# An antibody Fv against the helical face of a predicted ORF product

A helical surface that mixes hydrocarbon with charge poses a chemical problem: a binder must cover the nonpolar side chains without stranding the charged ones away from water. The target here, the product of a predicted ORF or possibly one domain of it, offered such a surface.

Target sequence: MARYMREDLRNDLKGINEVAKERGKVTYLEAQGRNGYTGLDEYSSITNRCIRTIKCGTPKECLHAALEWAI

Starting Fv: VH: EVQLVESGPALVKPTQTLTLTCSFSGFSQSKGMIFLSWIRQPPGKALEWLALIIILPSYDYITYSSSLKTRLTISKDTSKSQVVLTMTNMDPVDTATYYCARVRLGRGSRDPLLDLWGRGTLVTVSS VL: QPVLTQPPSASGTPGQRVTISCSGSSSSLGGIAISWYQQVPGTAPKLLIYGNNKRPSGVPDRFSGSKSATSASLAISGLQSEDEADYYCAAPASPSRSEIVFGGGTKLTVL

Folding the sequences together gives this model.
Amino acid sequence: MARYMREDLRNDLKGINEVAKERGKVTYLEAQGRNGYTGLDEYSSITNRCIRTIKCGTPKECLHAALEWAI
Amino acid sequence: EVQLVESGPALVKPTQTLTLTCSFSGFSQSKGMIFLSWIRQPPGKALEWLALIIILPSYDYITYSSSLKTRLTISKDTSKSQVVLTMTNMDPVDTATYYCARVRLGRGSRDPLLDLWGRGTLVTVSS
Amino acid sequence: QPVLTQPPSASGTPGQRVTISCSGSSSSLGGIAISWYQQVPGTAPKLLIYGNNKRPSGVPDRFSGSKSATSASLAISGLQSEDEADYYCAAPASPSRSEIVFGGGTKLTVL
């Protein structure tokens, strides 16, 4: 069974961000590497500056948080 | 045009496993996410939600009704536009019309909308 | 898990206005958006109202919805014979955001 990696999360975030944009959000999520874990950060679509961190954890934990954020 | 078609057996014996297929078409891959849900309705009774699948390029996110989760499995046929629902240990009380539906999210709210339904398929569980 | 309670039946004559209620049993509906589905006998359900009071394209404006903290209401003005159907309210389950809870349904008879 293939493990869900940070790069898989980055690919899936493309669709999640498109859904959020269609729902009227003016922010987007990006995943970044941390020391031994993944950080999921929210950015302003206007300024492209980080607003806050949504989740830190495994790529799968961040995916679930991203889905909760977009839904 | 988005279309959903349910298929499966019309008759299942008690204790058998039910397998239903939802064939979907017209979904754009450029959107990157597809939301599909299963709902059932016993004859003359209320609608009951069963499960949700969110199809992502690298992951299938699946949730089940808390009351039925031990009996339900959703999978996706990776080579086809099909979602498969499996329900184990069927009983006459599981006789129902089974629907596949598209889920859309409302703008600015957490409002799951079943905005497109298949025609449904009646499954009768009888000895 | 929240229970959405609807009257089992309602009736009206052509041209009248009818309302169908949907109330939460032990939980406030505050912050939760209510949707309504119409099911004509022998057919699949159809989305009628979402976001408490919004209509999808193709749904006549004689269908309207409203919500308070503890209940929601579907109103049908100018009742027509084709409105004879079952009507279901729905909401996301509070502990699970992916699960949908349906009301028990209301059978509307057009006399």

Numbering runs sequentially along each chain rather than by an antibody scheme. H: and L: mark the binder's heavy and light chains, and unprefixed residues belong to the target. All structures and effects described here were computed, not measured.

At the start, H:M33 of CDR-H1 lay against G15, I16 and V19. CDR-H2 spanned the helices bearing D12 and L67, while CDR-H3 gathered around R23. Each variant was built on the best design so far, called the reference, and compared with it. Substitutions came in pairs, so their individual effects could not be separated.

## 1. H:54 and H:110

With I to V at position H:54 and R to T at position H:110, the predicted verdict for binding was essentially no change. H:I54 had only grazed L67 and I71, and H:R110 had grazed R23, E68 and I71. The smaller replacements just reached L67 and R23, respectively. H:S109 lost its backbone hydrogen bond to R23, apparently at little cost. The starting design remained the reference.

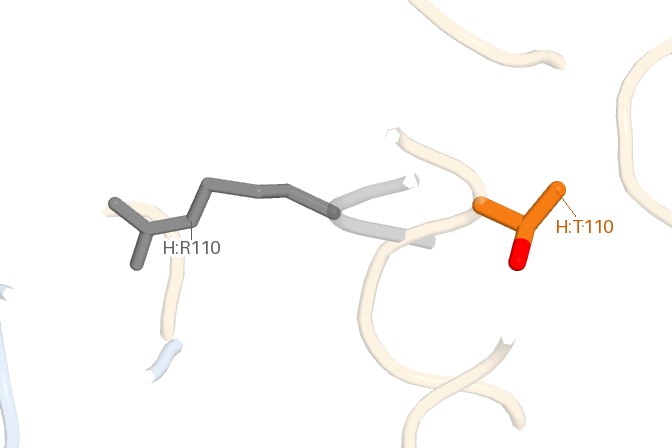
R to T at position H:110, with the old side chain gray, the new one orange, and no target residue (otherwise blue) near enough to draw. The close-ups each come from a single predicted structure, whose polar contacts are dashed; only those that persist from model to model count as bonds in the text.

## 2. H:56 and H:106

The modelled effect on binding of L to I at position H:56 and G to M at position H:106 was strongly unfavorable. In CDR-H2, leucine had touched D12, I16, L63 and L67; isoleucine, which branches nearer the backbone, kept only D12 and L63. Methionine lacked the glycine's backbone hydrogen bond to R23. H:M33 also left G15, and H:S58 lost D8 and its bond to D12. A new H:Y61 hydrogen bond to E68 evidently did not compensate.

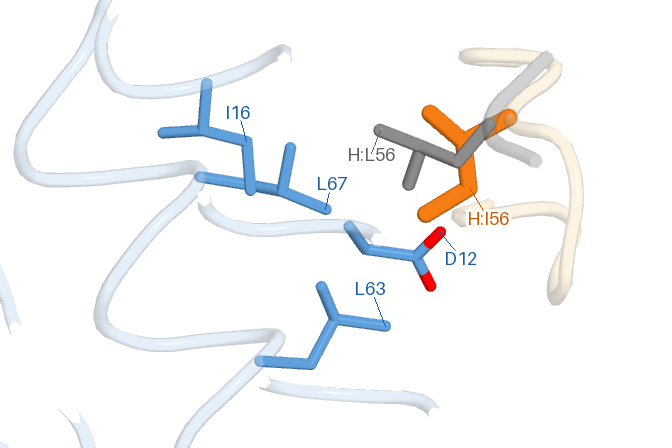
L to I at position H:56, with D12, I16, L63 and L67.

## 3. H:59 and H:105

Y to E at position H:59 and L to T at position H:105, placed in the reference, shifted predicted binding unfavorably. Glutamate kept the tyrosine's contacts with Y4, K60 and L63 and added a salt bridge to K60. Threonine, however, no longer reached I71. H:R107 let go of E22 and R23, and H:R108's predecessor, H:G108, lost its backbone bond to R23. The loosening of CDR-H3 may have outweighed the new charge pair.

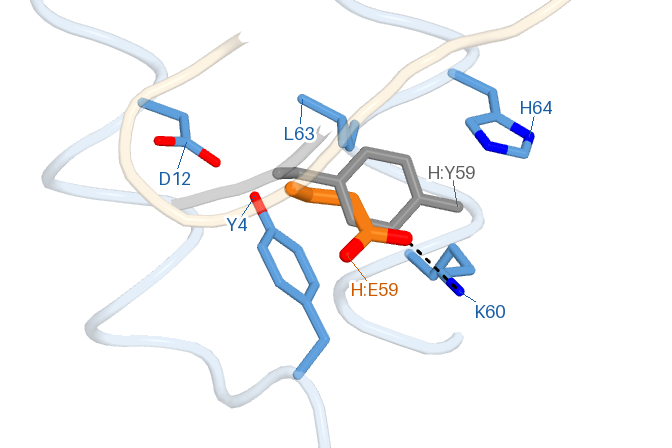
Y to E at position H:59, with Y4, K60, L63 and H64.

## 4. H:33 and H:59

For M to H at position H:33 with Y to R at position H:59, the computed verdict was severe impairment. No reliable pose emerged, so the new contacts were unknown. Histidine may have been too polar and rigid for methionine's place over I16 and V19, and arginine would have brought positive charge near K60.

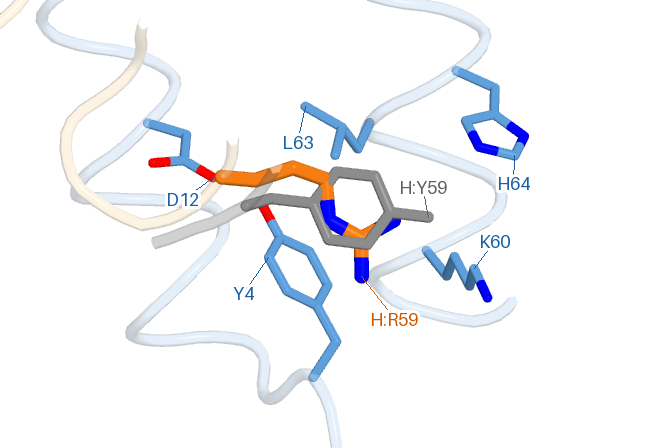
Y to R at position H:59, with Y4, K60, L63 and H64.

## 5. H:105 and H:109

L to R at position H:105 and S to A at position H:109 had an unfavorable predicted effect on binding. Arginine kept the leucine's contacts with R23 and I71 and added V19, while alanine preserved the backbone bond to R23. Elsewhere, H:L56 lost I16. These contacts explained the decline poorly, though a positive charge beside R23 may have contributed.

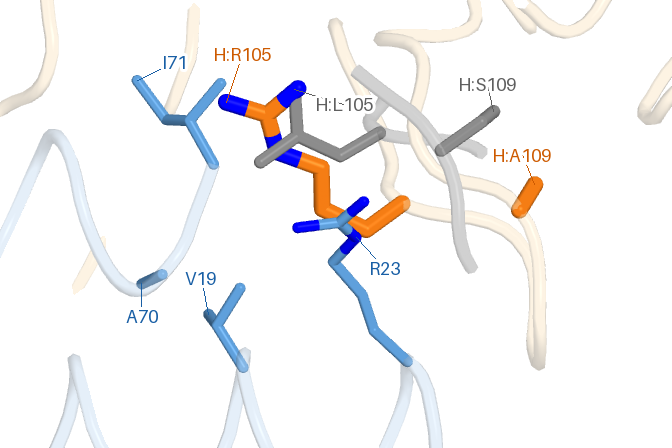
L to R at position H:105 and S to A at position H:109, with V19, R23, A70 and I71.

## 6. H:54 and H:59

Introducing I to L at position H:54 and Y to F at position H:59 moved modelled binding sharply downward. The complex could not be placed with confidence, although both substitutions were conservative. H:I54 had made only glancing contacts, and H:Y59 had shown no hydrogen bond to the target in the reference, so the old contacts offered no clear explanation.

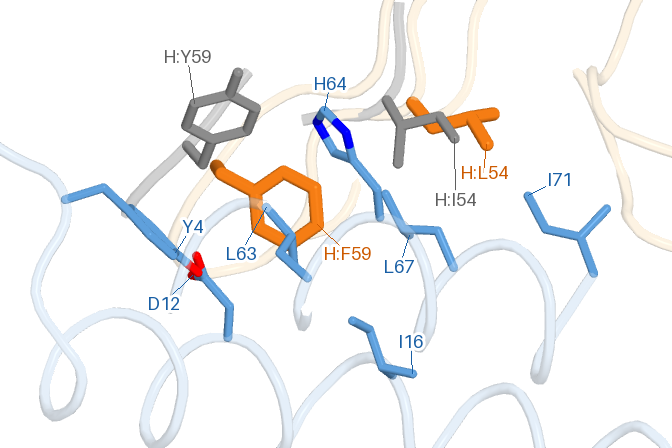
Y to F at position H:59 and I to L at position H:54, overlaid on the earlier pose, with Y4, I16, L63, H64, L67 and I71.

## 7. H:58 and H:59

With S to I at position H:58 and Y to V at position H:59, the predicted verdict was impairment. Isoleucine kept D8 and the backbone bond to D12 but traded Y4 for L63. Valine touched L63 and H64, giving up Y4 and K60. H:I54 and H:Y61 gained I71, and H:R107 lost its bond to the E22 backbone. Neither substituted position now reached Y4, a possible source of the loss.

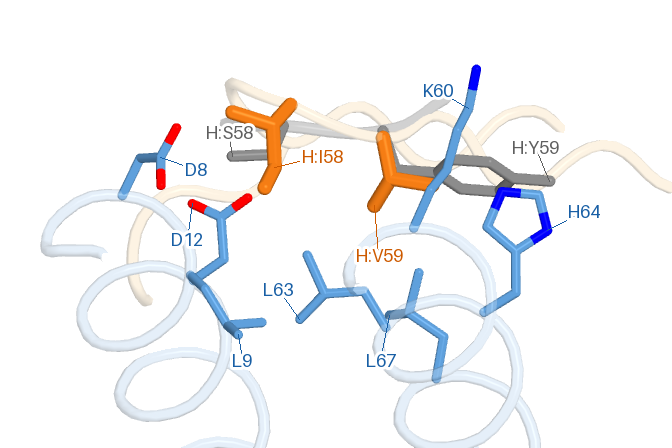
Y to V at position H:59 and S to I at position H:58, with D8, D12, K60, L63 and H64.

## 8. H:56 and H:108

The computed effect of L to V at position H:56 and G to D at position H:108 on binding was very unfavorable, and the pose was uncertain. Valine was probably too short to bridge I16, L63 and L67 as leucine had. Aspartate might have complemented R23, but could also have disturbed the glycine's backbone bond to it.

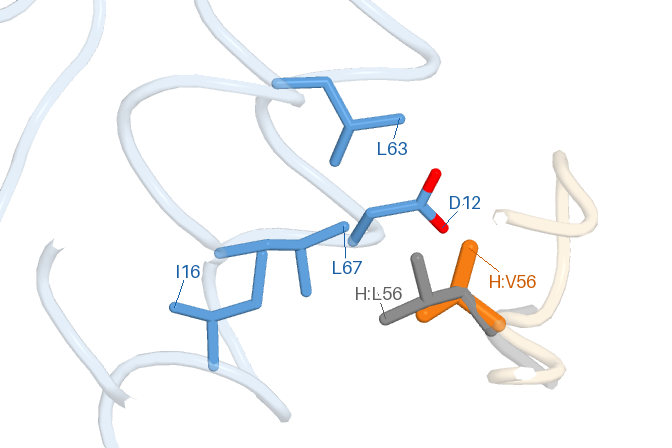
L to V at position H:56, with D12, I16, L63 and L67.

## 9. H:59 and H:109

Y to P at position H:59 and S to I at position H:109 shifted predicted binding far below that of the reference. No dependable structure resulted. Proline removed the aromatic ring that had met Y4, K60 and L63, and may have distorted CDR-H2. Isoleucine added bulk where serine had bonded to R23 through its backbone.

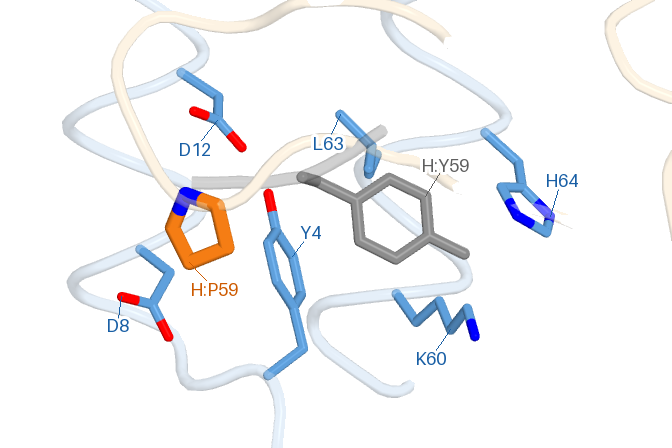
Y to P at position H:59, with Y4, K60, L63 and H64.

## 10. H:56 and L:97

For L to D at position H:56 with R to H at position L:97, the modelled verdict was severe impairment, with the pose unresolved. L:R97 in CDR-L3 had made no lasting target contact. The aspartate was the likelier cause, since it would have put a negative charge among nonpolar side chains and beside D12.

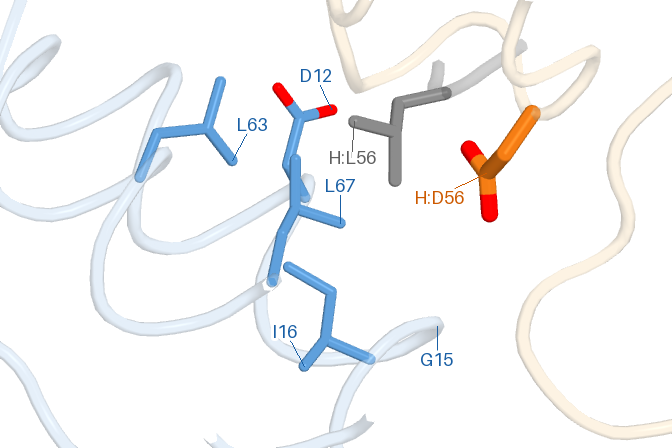
L to D at position H:56, overlaid on the earlier pose, with D12, I16, L63 and L67.

## 11. H:58 and H:108

S to N at position H:58 and G to R at position H:108 had a favorable predicted effect on binding. Asparagine kept the serine's contacts with Y4 and D8 and its backbone bond to D12. It also packed against D12 and hydrogen-bonded to it through the side chain, as suits an amide facing a carboxylate. Arginine retained the glycine's backbone bond to R23. The firmer hold on D12 was a plausible source of the gain, and this variant became the reference.

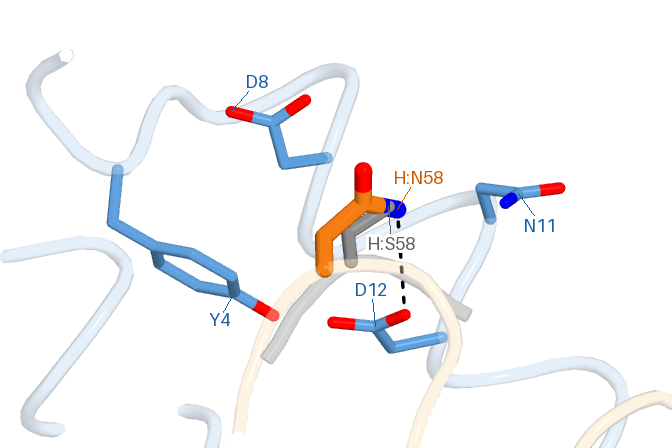
S to N at position H:58, with Y4, D8, N11 and D12.

## 12. H:61 and H:106

Placed in the new reference, Y to L at position H:61 and G to N at position H:106 lowered predicted binding. The tyrosine ring had rested on H64 and L67, whereas leucine only brushed L67. Asparagine, like methionine earlier, lacked the backbone bond to R23, suggesting that this spot suited glycine. H:Y59 also lost Y4.

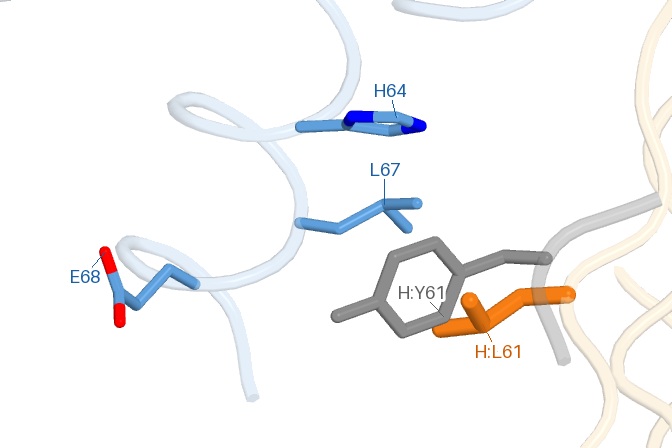
Y to L at position H:61, with H64, L67 and E68.

## 13. H:59 and H:110

With Y to N at position H:59 and R to K at position H:110, the computed verdict for binding was impairment. In this reference, H:Y59 touched Y4, K60, L63 and H64 and hydrogen-bonded to H64. The shorter asparagine kept only Y4 and L63. Lysine merely skimmed R23 and I71, where arginine had packed against I71. Either loss could have mattered.

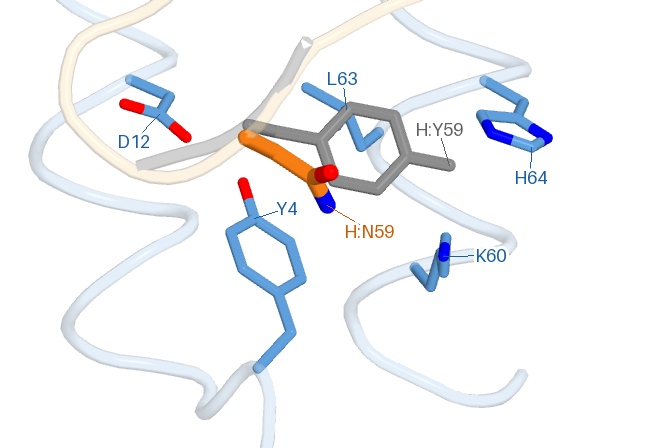
Y to N at position H:59, with Y4, K60, L63 and H64.

## 14. H:56 and H:106

The predicted effect on binding of L to S at position H:56 and G to W at position H:106 was strongly unfavorable. The model gave no trustworthy pose. Serine offered little to replace leucine's packing against D12 and I16, and tryptophan may have crowded the backbone's approach to R23.

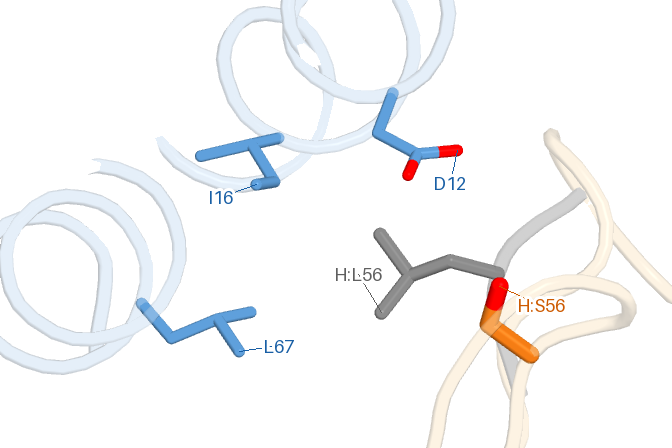
L to S at position H:56, with D12, I16 and L67.

## 15. H:30 and H:59

S to H at position H:30 and Y to Q at position H:59 shifted modelled binding unfavorably. In CDR-H1, serine had scarcely reached E22; histidine hydrogen-bonded to it and packed against both E22 and V19. H:L56 regained L63. Glutamine, however, lost K60 and H64 just as asparagine had, which probably outweighed these gains.

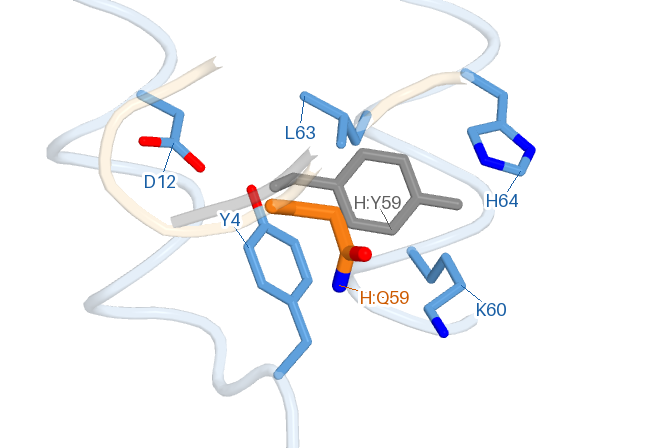
Y to Q at position H:59, with Y4, K60, L63 and H64.

## 16. H:109 and L:96

For S to P at position H:109 with S to L at position L:96, the predicted verdict was improvement. Proline gave up the serine's backbone bond to R23 and only grazed that residue. L:S96 had made no stable contact, and leucine just reached E68. H:L56 regained L63. These contacts did not readily explain the gain, though proline may have stiffened CDR-H3 in a useful shape. Both substitutions were carried forward.

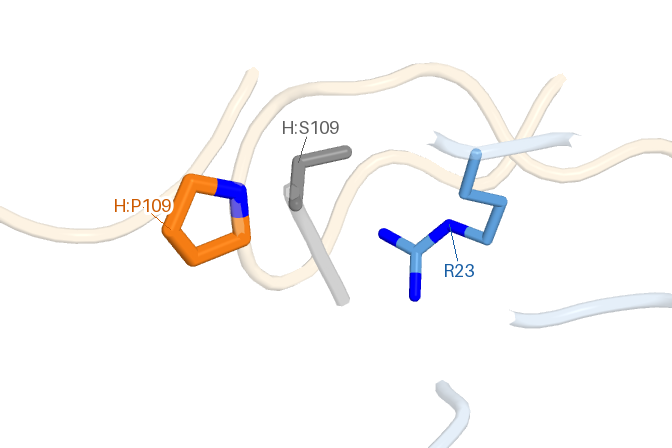
S to P at position H:109, with R23.

## The resulting design

Variant 16 was the best overall, with a confidently modelled interface and better predicted binding than the start. It carried H:N58, H:R108, H:P109 and L:L96.

Final Fv: VH: EVQLVESGPALVKPTQTLTLTCSFSGFSQSKGMIFLSWIRQPPGKALEWLALIIILPNYDYITYSSSLKTRLTISKDTSKSQVVLTMTNMDPVDTATYYCARVRLGRRPRDPLLDLWGRGTLVTVSS VL: QPVLTQPPSASGTPGQRVTISCSGSSSSLGGIAISWYQQVPGTAPKLLIYGNNKRPSGVPDRFSGSKSATSASLAISGLQSEDEADYYCAAPASPLRSEIVFGGGTKLTVL

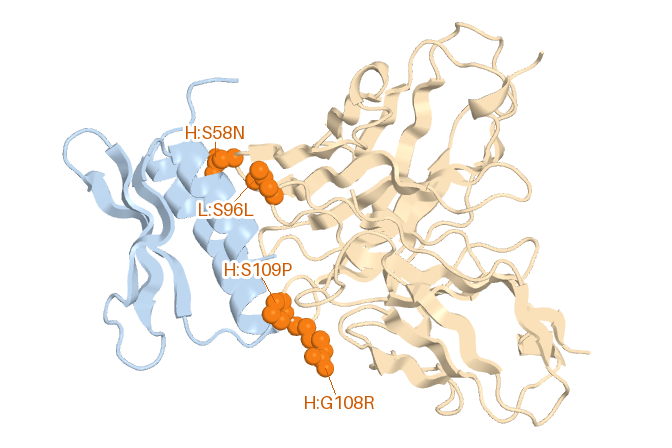
The final complex, with the target pale blue, the binder pale orange and the substituted side chains as orange spheres.

## What the target asked of a binder

The predictions favored a heavy-chain interface with a nonpolar center. H:L56 lay against D12, I16, L63 and L67, flanked by H:M33 over G15, I16 and V19, H:I54 on L67, and H:F35 and H:L105 on I71. Tyrosines at H:59 and H:61 covered the helix from K60 to L67, with H:Y59 also reaching Y4 and hydrogen-bonding to H64.

Around this center, the models favored polar partners: asparagine at H:58 for D12, a salt bridge from H:K31 to E22, and backbone bonds from H:G106 and H:R108 to R23. The bond from H:109 appeared dispensable, and proline there accompanied a gain.

With the caveat that no substitution was tested alone, the predictions argued against shorter, β-branched or polar residues at H:56, any of the tested replacements for H:Y59, a side chain at H:106, and polar or charged residues at H:33 and H:105. They favored keeping this packing intact over trading it for a new salt bridge or hydrogen bond at the edge.